Nanobody design against an Escherichia coli transposase family protein

Target sequence: MELKKLMEHISIIPDYRQAWKVEHKLSDILLLTICAVISGAEGWEDIEDLGETHLNFLKQYGDFENGIPVHDTIARVVAGAYTLL

Starting nanobody, numbered sequentially along the chain: QVQLQESGGGLVQAGGSLRLSCAASGSIDDNYFLTWYRQAPGKQREWVATMLFSHMLMYASSVEGRFTLSRDNAKNTVYLQMNSLKPEDTAVYYCNLLYGGGGYWGQGTQVTVSS

A model of the two together, with the target as the first chain:
């Protein structure tokens, strides 16, 4: 699986949140989540931990200048995205 | 709470097919990431395939073209159709669900592919 092709698919998902209120774009949160799942993440806390461990890698493909979001934020944003599909 | 039940594993000869099922108690249409992993004896758990948002399907390169994800909304069940099976596909297969602030695992189902 090519990461650039993955980003193309997830970048077209509309971010339902108002842009001026968010620290992380939906596409960046989805990138984090998908990379963590492929790496064997067991839950939302593990996704946060994997994101922090691999922050430098993630910065190559997404905007993580503000670091990794906390797991509750990851879960909430990802749950909200489902309703747009 | 969501409970997951895998089924459909078994013994099959190389070149054969099996269909695994991951059935959820509760609503599978709230399923956000449904992932199949597998683990062979003495090896680390390996990612196989993921269904994202009930729409996007992603596969490990080792199974792409042979394995296919699908969903039956009426039965709250995600399927993994496994074709052209090889001995190296022998493993316990687990489904995992990430949604709604939780992560859930099934108990696993054994797939054994004989040469």
């Amino acid at each position: 699986m090519e990461l650039k092709k993955l980003m193309e698919h997830i970048s077209i998902i509309p971010d339902y949140r108002q842009a001026w209120k968010v620290e992380h774009k939906l596409s960046d949160i989805l990138l984090l989540t998908i990379c963590a799942v492929i790496s064997g993440a067991e839950g939302w806390e593990d996704i946060e931990d994997l994101g922090e461990t691999h922050l430098n890698f993630l910065k190559q493909y997404g905007d993580f200048e503000n670091g990794i979001p906390v797991h509750d934020t990851i879960a909430r944003v990802v749950a909200g995205a489902y309703t747009l599909l | 709470q969501v409970q997951l039940q895998e089924s459909g594993g078994g013994l099959v000869q190389a070149g054969g097919s099996l269909r695994l099922s991951c059935a959820a108690s509760g609503s599978i249409d709230d399923n956000y990431f449904l992932t199949w992993y597998r683990q062979a004896p003495g090896k680390q758990r390996e990612w196989v395939a993921t269904m994202l948002f009930s729409h996007m399907l992603m596969y490990a390169s080792s199974v792409e073209g042979r394995f296919t994800l699908s969903r039956d909304n009426a039965k709250n069940t995600v399927y993994l159709q496994m074709n052209s099976l090889k001995p190296e596909d022998t493993a316990v297969y687990y489904c995992n669900l990430l949604y709604g602030g939780g992560g859930y695992w099934g108990q696993g189902t054994q797939v054994t592919v004989s040469s």

All structures and binding effects here are computed predictions, not measurements.

Step 1. The starting nanobody is the first template, the design to beat. Does mutating it with D30->H in CDR1 and G101->Y in CDR3 gain or lose affinity? Result: It gains predicted affinity and becomes the template. Position 30 only grazes target Y82 before and after. G101 merely brushes target W44 and A75, whereas the tyrosine ring lies against the helical residues D72, A75 and R76. Binder G100 and W105 also gain hydrogen bonds to target W44 and E42. The added ring surface is a plausible cause, though the mutations are not tested separately.

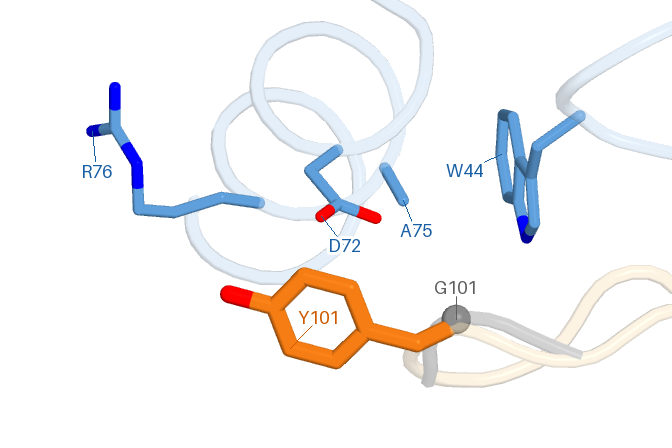
G101->Y beside target W44, D72, A75 and R76, with the old side chain gray, the new one orange and target residues blue. In every panel, a dashed line is a polar contact in that particular model; the description keeps to bonds found in a majority of the models.

Step 2. What do L52->I in CDR2 and G102->E in CDR3 do to affinity? Result: Nothing meaningful; predicted affinity holds steady and the template stays. Isoleucine packs against target I34, which leucine hardly reaches, without evident benefit. Position 102 keeps its hydrogen bond to target W44. That bond uses the binder's backbone, which may be why an added side chain is tolerated.

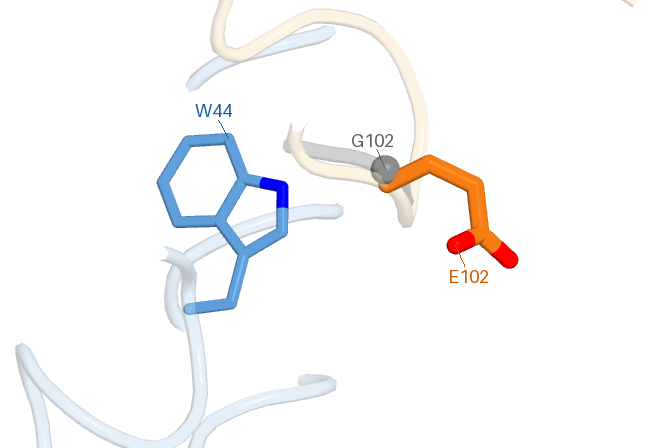
G102->E beside target W44.

Step 3. Is the variant with L98->Y and G102->D, both in CDR3, predicted to bind more strongly? Result: No, it appears to bind far more weakly and is dropped. In the template, L98 rests on target G43 and W44, and the G102 backbone bonds to W44. The variant cannot be placed reliably, so its contacts are unknown. Since position 102 has just accepted an acidic residue, suspicion leans toward the bulky, more polar tyrosine.

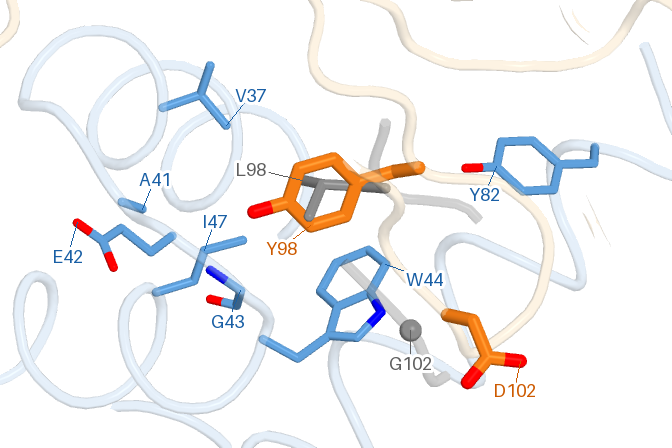
L98->Y and G102->D with target V37, the A41 to W44 stretch, I47 and Y82.

Step 4. Compared with the template, do N31->G in CDR1 and G103->A in CDR3 improve binding? Result: Yes, predicted binding improves greatly, and this becomes the template. N31 packs on target A79 and Y82 and hydrogen-bonds to the A79 backbone, while glycine only skims Y82. Position 103 trades a faint touch on target W44 for faint touches on E42 and G43. These contacts do not explain the gain. Glycine might let CDR1 bend more comfortably, or alanine might steady CDR3.

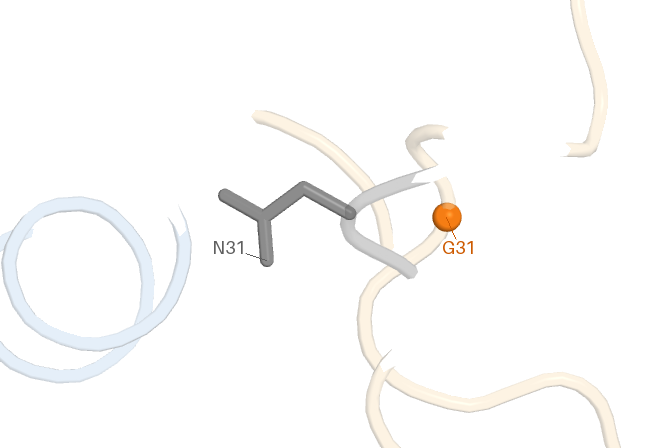
N31->G, with the old binder laid onto the new pose and no target residue near enough to be drawn.

Step 5. Are F53->H and M58->T, both in CDR2, likely to hurt the interaction? Result: Yes, they are predicted to hurt it, and the template stays. F53 packs on target L30, V78, Y82 and L85. Histidine hydrogen-bonds to the Y82 backbone but gives up L30 and V78. At 58, the shorter threonine keeps target M1 and loses I34. The new polar bond seemingly cannot repay the lost hydrophobic packing.

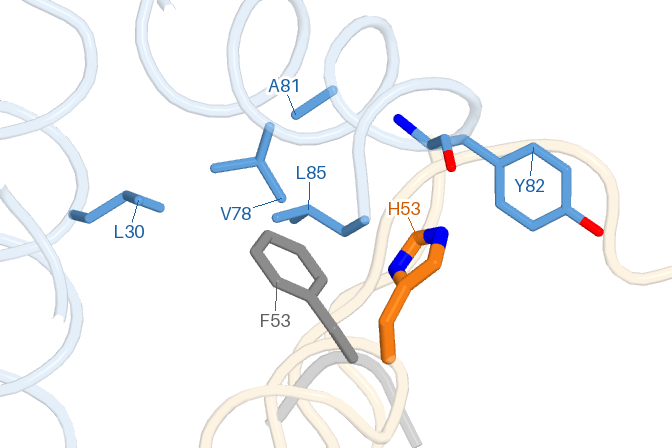
F53->H among target L30, V78, A81, Y82 and L85.

Step 6. Does the variant with S54->F and M58->Y in CDR2 gain or lose affinity? Result: Neither; predicted affinity is about unchanged, so it is not kept. Phenylalanine packs on target Y82, which serine only brushes. Tyrosine at 58 keeps target M1 and exchanges I34 for L6, while binder M56 reaches target I13. Extra contact in this region evidently need not bring an advantage.

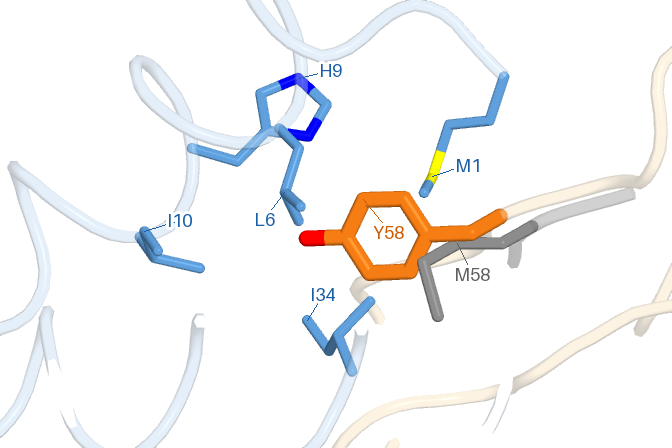
M58->Y with target M1, L6, H9, I10 and I34.

Step 7. What do Y101->H and A103->V in CDR3 do to affinity? Result: They lower predicted affinity sharply and are discarded. No dependable binding pose emerges. Histidine offers a smaller, more polar ring where Y101 covers target D72, A75 and R76. Valine adds a branched side chain where A103 sits lightly by target E42 and G43. Either lost packing or a distorted loop could be responsible.

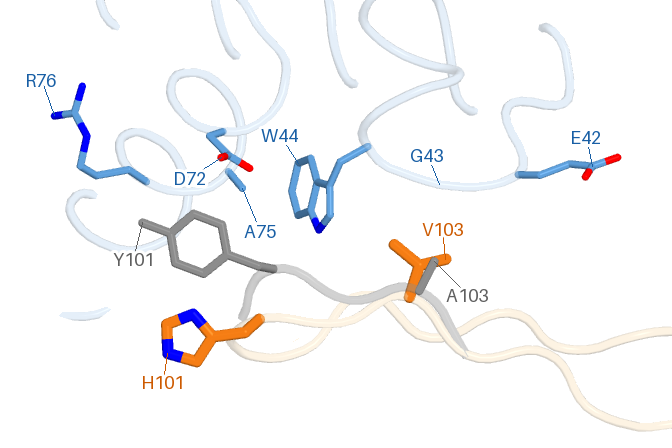
Y101->H and A103->V laid onto the earlier design's pose, with target E42, G43, W44, D72, A75 and R76.

Step 8. Is the variant with Y99->S and G100->A in CDR3 predicted to bind more strongly? Result: No, it appears to bind more weakly, and the template stands. The backbone hydrogen bond to target W44 moves from position 100 to position 99, which previously just grazes that residue. Binder Y101 loses target D72, binder Y37 loses its bond to the target A41 backbone, and binder R45 stops packing on target E42. Such scattered losses suggest that the binder sits differently, despite new packing of its L52 on target I34.

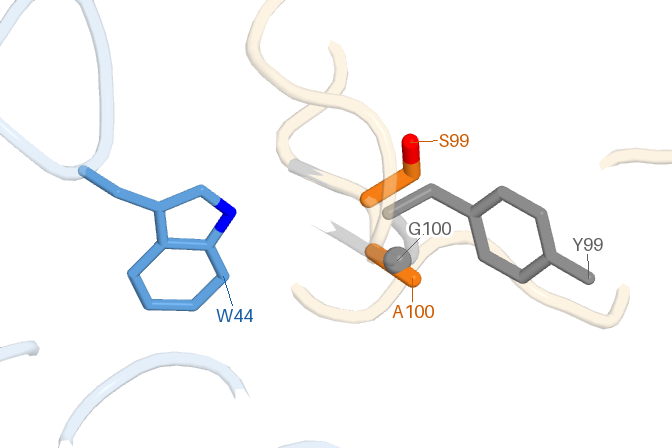
G100->A and Y99->S beside target W44.

Step 9. Compared with the template, do L52->R in CDR2 and Y99->G in CDR3 improve binding? Result: No, predicted binding declines steeply, and neither is kept. The modelled placement is too uncertain to give contacts. In the template, L52 and Y99 only lightly touch target I34 and W44, respectively. Arginine may bring an unwelcome charge to a hydrophobic surface, and glycine may leave CDR3 too flexible.

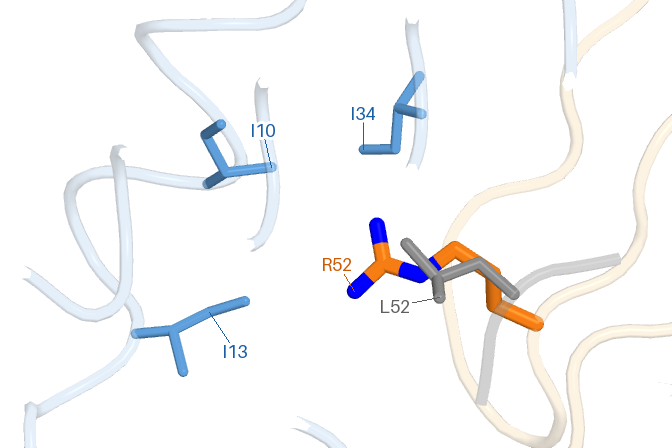
L52->R laid onto the earlier design's pose, with target I10, I13 and I34.

Step 10. Are F33->Y in CDR1 and S54->T in CDR2 likely to hurt the interaction? Result: No, the predicted interaction stays about the same, as does the template. Tyrosine retains the packing of F33 on target T33, I34 and V37, reaches V78, and hydrogen-bonds to T33. Threonine, like serine, scarcely meets target Y82. The hydroxyl's new bond may only repay the cost of taking it out of water.

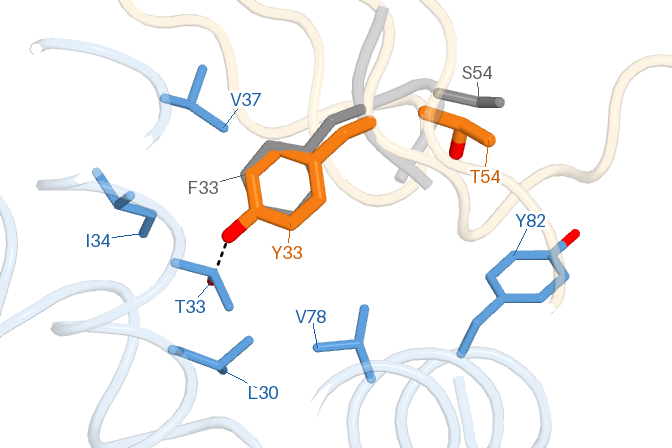
F33->Y and S54->T with target L30, T33, I34, V37, V78 and Y82.

Step 11. Does the variant with N96->Q and L98->A in CDR3 gain or lose affinity? Result: It loses a great deal of predicted affinity and is set aside. It has no trustworthy pose. Alanine removes most of the side chain that covers target G43 and W44, perhaps leaving a cavity. Glutamine lengthens a residue that only brushes target E42, and could also contribute.

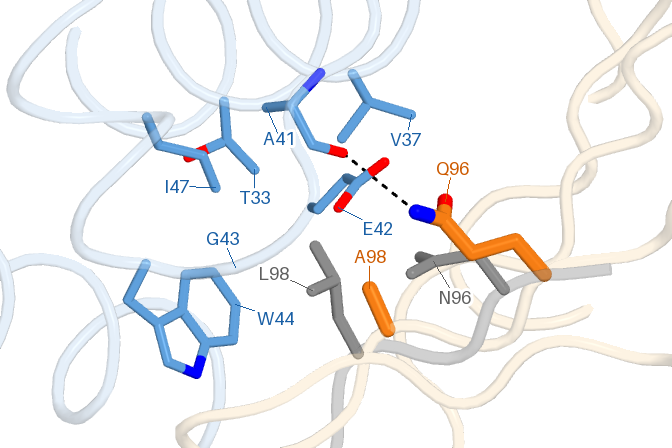
L98->A and N96->Q with target T33, V37, the A41 to W44 stretch and I47.

Step 12. What do T35->Y in CDR1 and A103->L in CDR3 do to affinity? Result: They lower predicted affinity severely, so the template stays. The complex is not modelled with confidence. T35 already packs on target V37 and may have no room for a ring. Leucine enlarges position 103 next to target E42 and G43, as valine does in step 7. Crowding at either site is plausible.

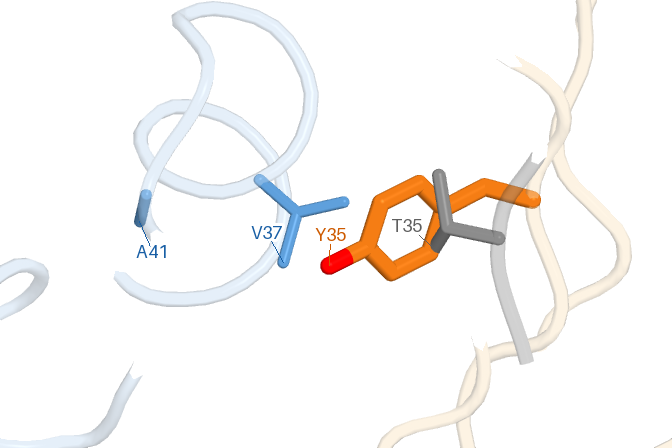
T35->Y beside target V37 and A41.

Step 13. Is the variant with T35->L in CDR1 and L98->F in CDR3 predicted to bind more strongly? Result: No, it appears to bind much more weakly and is dropped. Leucine at 35 still packs on target V37, and phenylalanine at 98 adds V37 and I47 to the existing G43 and W44. However, binder F33 loses target I34, and binder E64 comes near the like-charged target E2. Two enlarged side chains meeting at V37 may push the binder out of position.

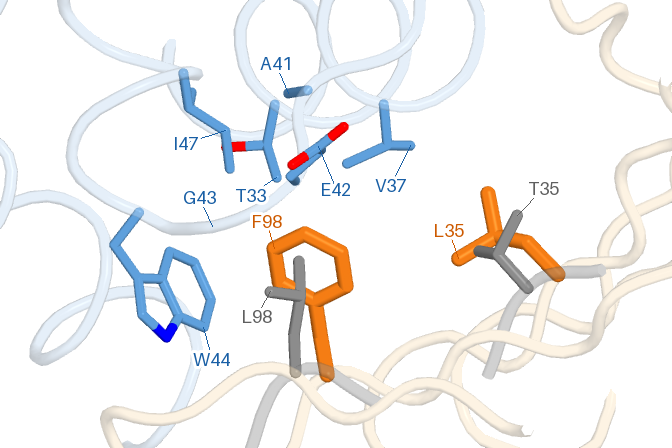
L98->F and T35->L with target T33, V37, the A41 to W44 stretch and I47.

Step 14. Compared with the template, do F33->I in CDR1 and G102->A in CDR3 improve binding? Result: No, predicted binding is on a par, and the template is retained. Isoleucine gives up the ring's packing on target T33, I34 and V37 and meets V78 instead. A102 preserves the backbone bond to target W44, and binder N96 gains a bond to the target E42 backbone. An aromatic ring at 33 thus seems dispensable.

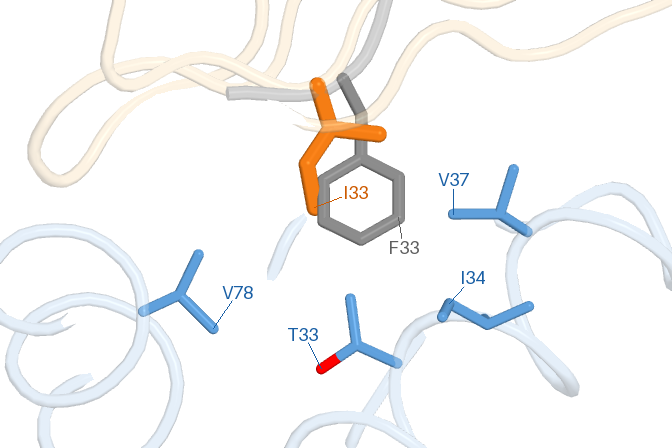
F33->I with target T33, I34, V37 and V78.

Step 15. Are G31->H and Y32->R in CDR1 likely to hurt the interaction? Result: Yes, they are predicted to hurt it badly and are not kept. No clear binding arrangement is found. In the template, Y32 lies on target V78, A79 and Y82, a largely nonpolar patch that probably suits a ring better than a charge. Histidine also takes away the backbone freedom of G31, which only skims target Y82.

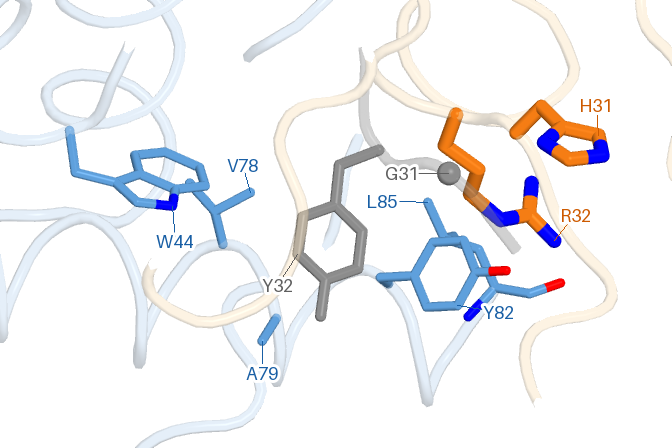
Y32->R and G31->H with target W44, V78, A79, Y82 and L85.

Step 16. Does the variant with G31->Y in CDR1 and M58->H in CDR2 gain or lose affinity? Result: It loses predicted affinity by a wide margin, leaving the template in place. Tyrosine makes no more contact with target Y82 than glycine does. Histidine leaves target M1 and I34 for L6 and H9, hydrogen-bonding to H9, and binder L98 loses target G43. Leaving I34 is tolerated in step 6, so the likelier costs are histidine's polarity or the loss of glycine at 31.

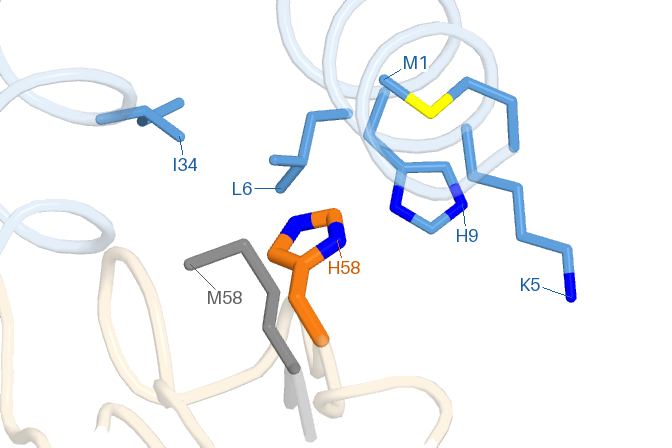
M58->H with target M1, K5, L6, H9 and I34.

Step 17. What do L52->T in CDR2 and Y99->K in CDR3 do to affinity? Result: They lower predicted affinity greatly and are discarded. Threonine loses even the light touch of leucine on target I34, lysine grazes target W44 as tyrosine does, and binder Y37 comes off target G40. These small shifts hardly account for the drop. Together with steps 8 and 9, it hints that L52, Y99 or both support the binder's own loops.

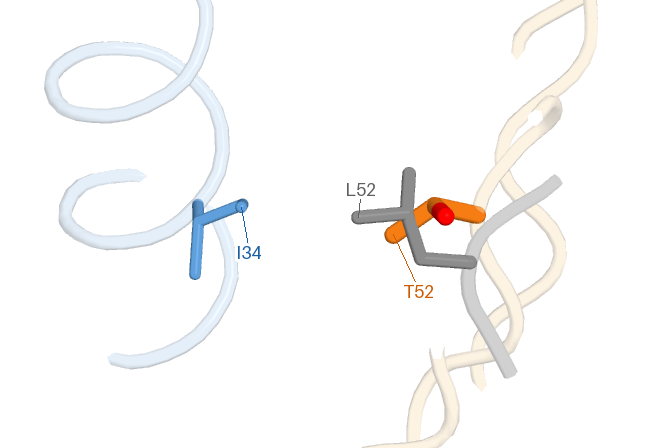
L52->T beside target I34.

Step 18. Is the variant with F33->L in CDR1 and S54->D in CDR2 predicted to bind more strongly? Result: Yes, it appears to bind more strongly and becomes the template. Leucine only brushes target T33, V37 and V78, where phenylalanine packs on T33, I34 and V37. Aspartate remains at the fringe of target Y82. Binder N96 gains a bond to the target E42 backbone, but that also happens in step 14 without benefit. The contacts leave this gain unexplained, and neither mutation can be credited alone.

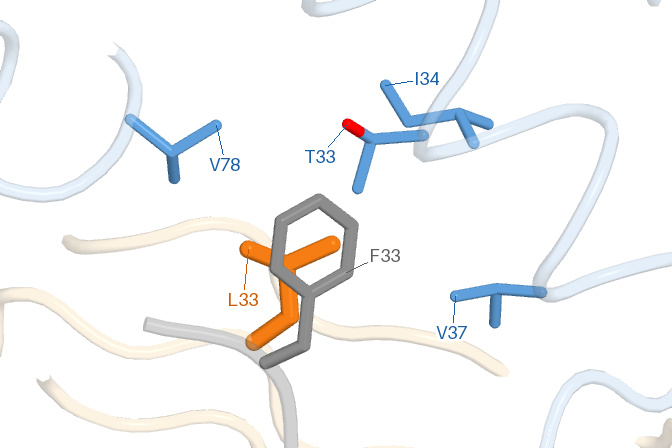
F33->L with target T33, I34, V37 and V78.

The step 18 design is the best overall. It carries D30->H, N31->G, F33->L, S54->D, G101->Y and G103->A, has a confidently modelled interface, and is predicted to bind far better than the starting nanobody.

Final sequence: QVQLQESGGGLVQAGGSLRLSCAASGSIDHGYLLTWYRQAPGKQREWVATMLFDHMLMYASSVEGRFTLSRDNAKNTVYLQMNSLKPEDTAVYYCNLLYGYGAYWGQGTQVTVSS

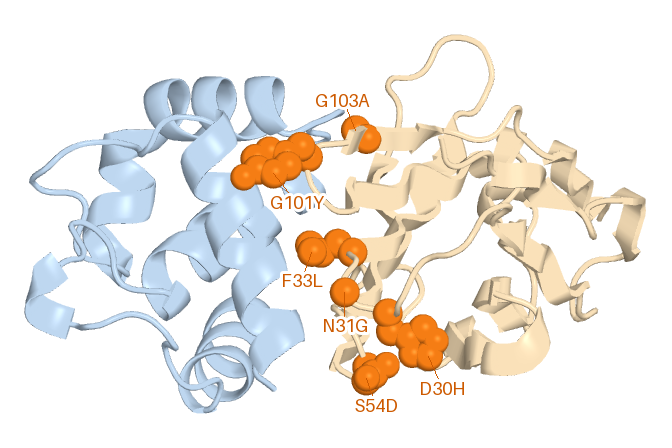
The final complex, with the target pale blue, the binder pale orange and side chains that differ from the start shown as orange spheres.

The predictions favor a binder that holds the target's G40 to G43 loop with polar contacts and covers the neighboring helices with well-fitted nonpolar side chains. Framework Y37, R45 and W105, with N96 in CDR3, hydrogen-bond to the backbone of that loop, and R45 forms a salt bridge with target E42. Framework W47 covers target V37 and I38, while the backbones of binder G100 and G102 bond to target W44.

Because mutations always come in pairs, preferences at single binder positions are inferences. The favored pattern is a compact T35 on target V37, a mid-sized L98 on target G43 and W44, Y101 across target D72, A75 and R76, and a hydrophobic F53 on target V78, A81, Y82 and L85. Binder D29 and H30 also rest on target Y82, and binder M56 and M58 on target H9 and I34. Glycine at 31, alanine at 103 and the original tyrosines at 32 and 99 are worth keeping. Positions 33, 54 and 102 are more permissive, with the best design pairing L33 and D54.

The predictions argue against enlarging binder positions 31, 35 or 103, resizing L98, and putting polar residues such as histidine, threonine or arginine at 52, 53 or 58. On this target, an added contact or hydrogen bond is not by itself a sign of stronger predicted binding.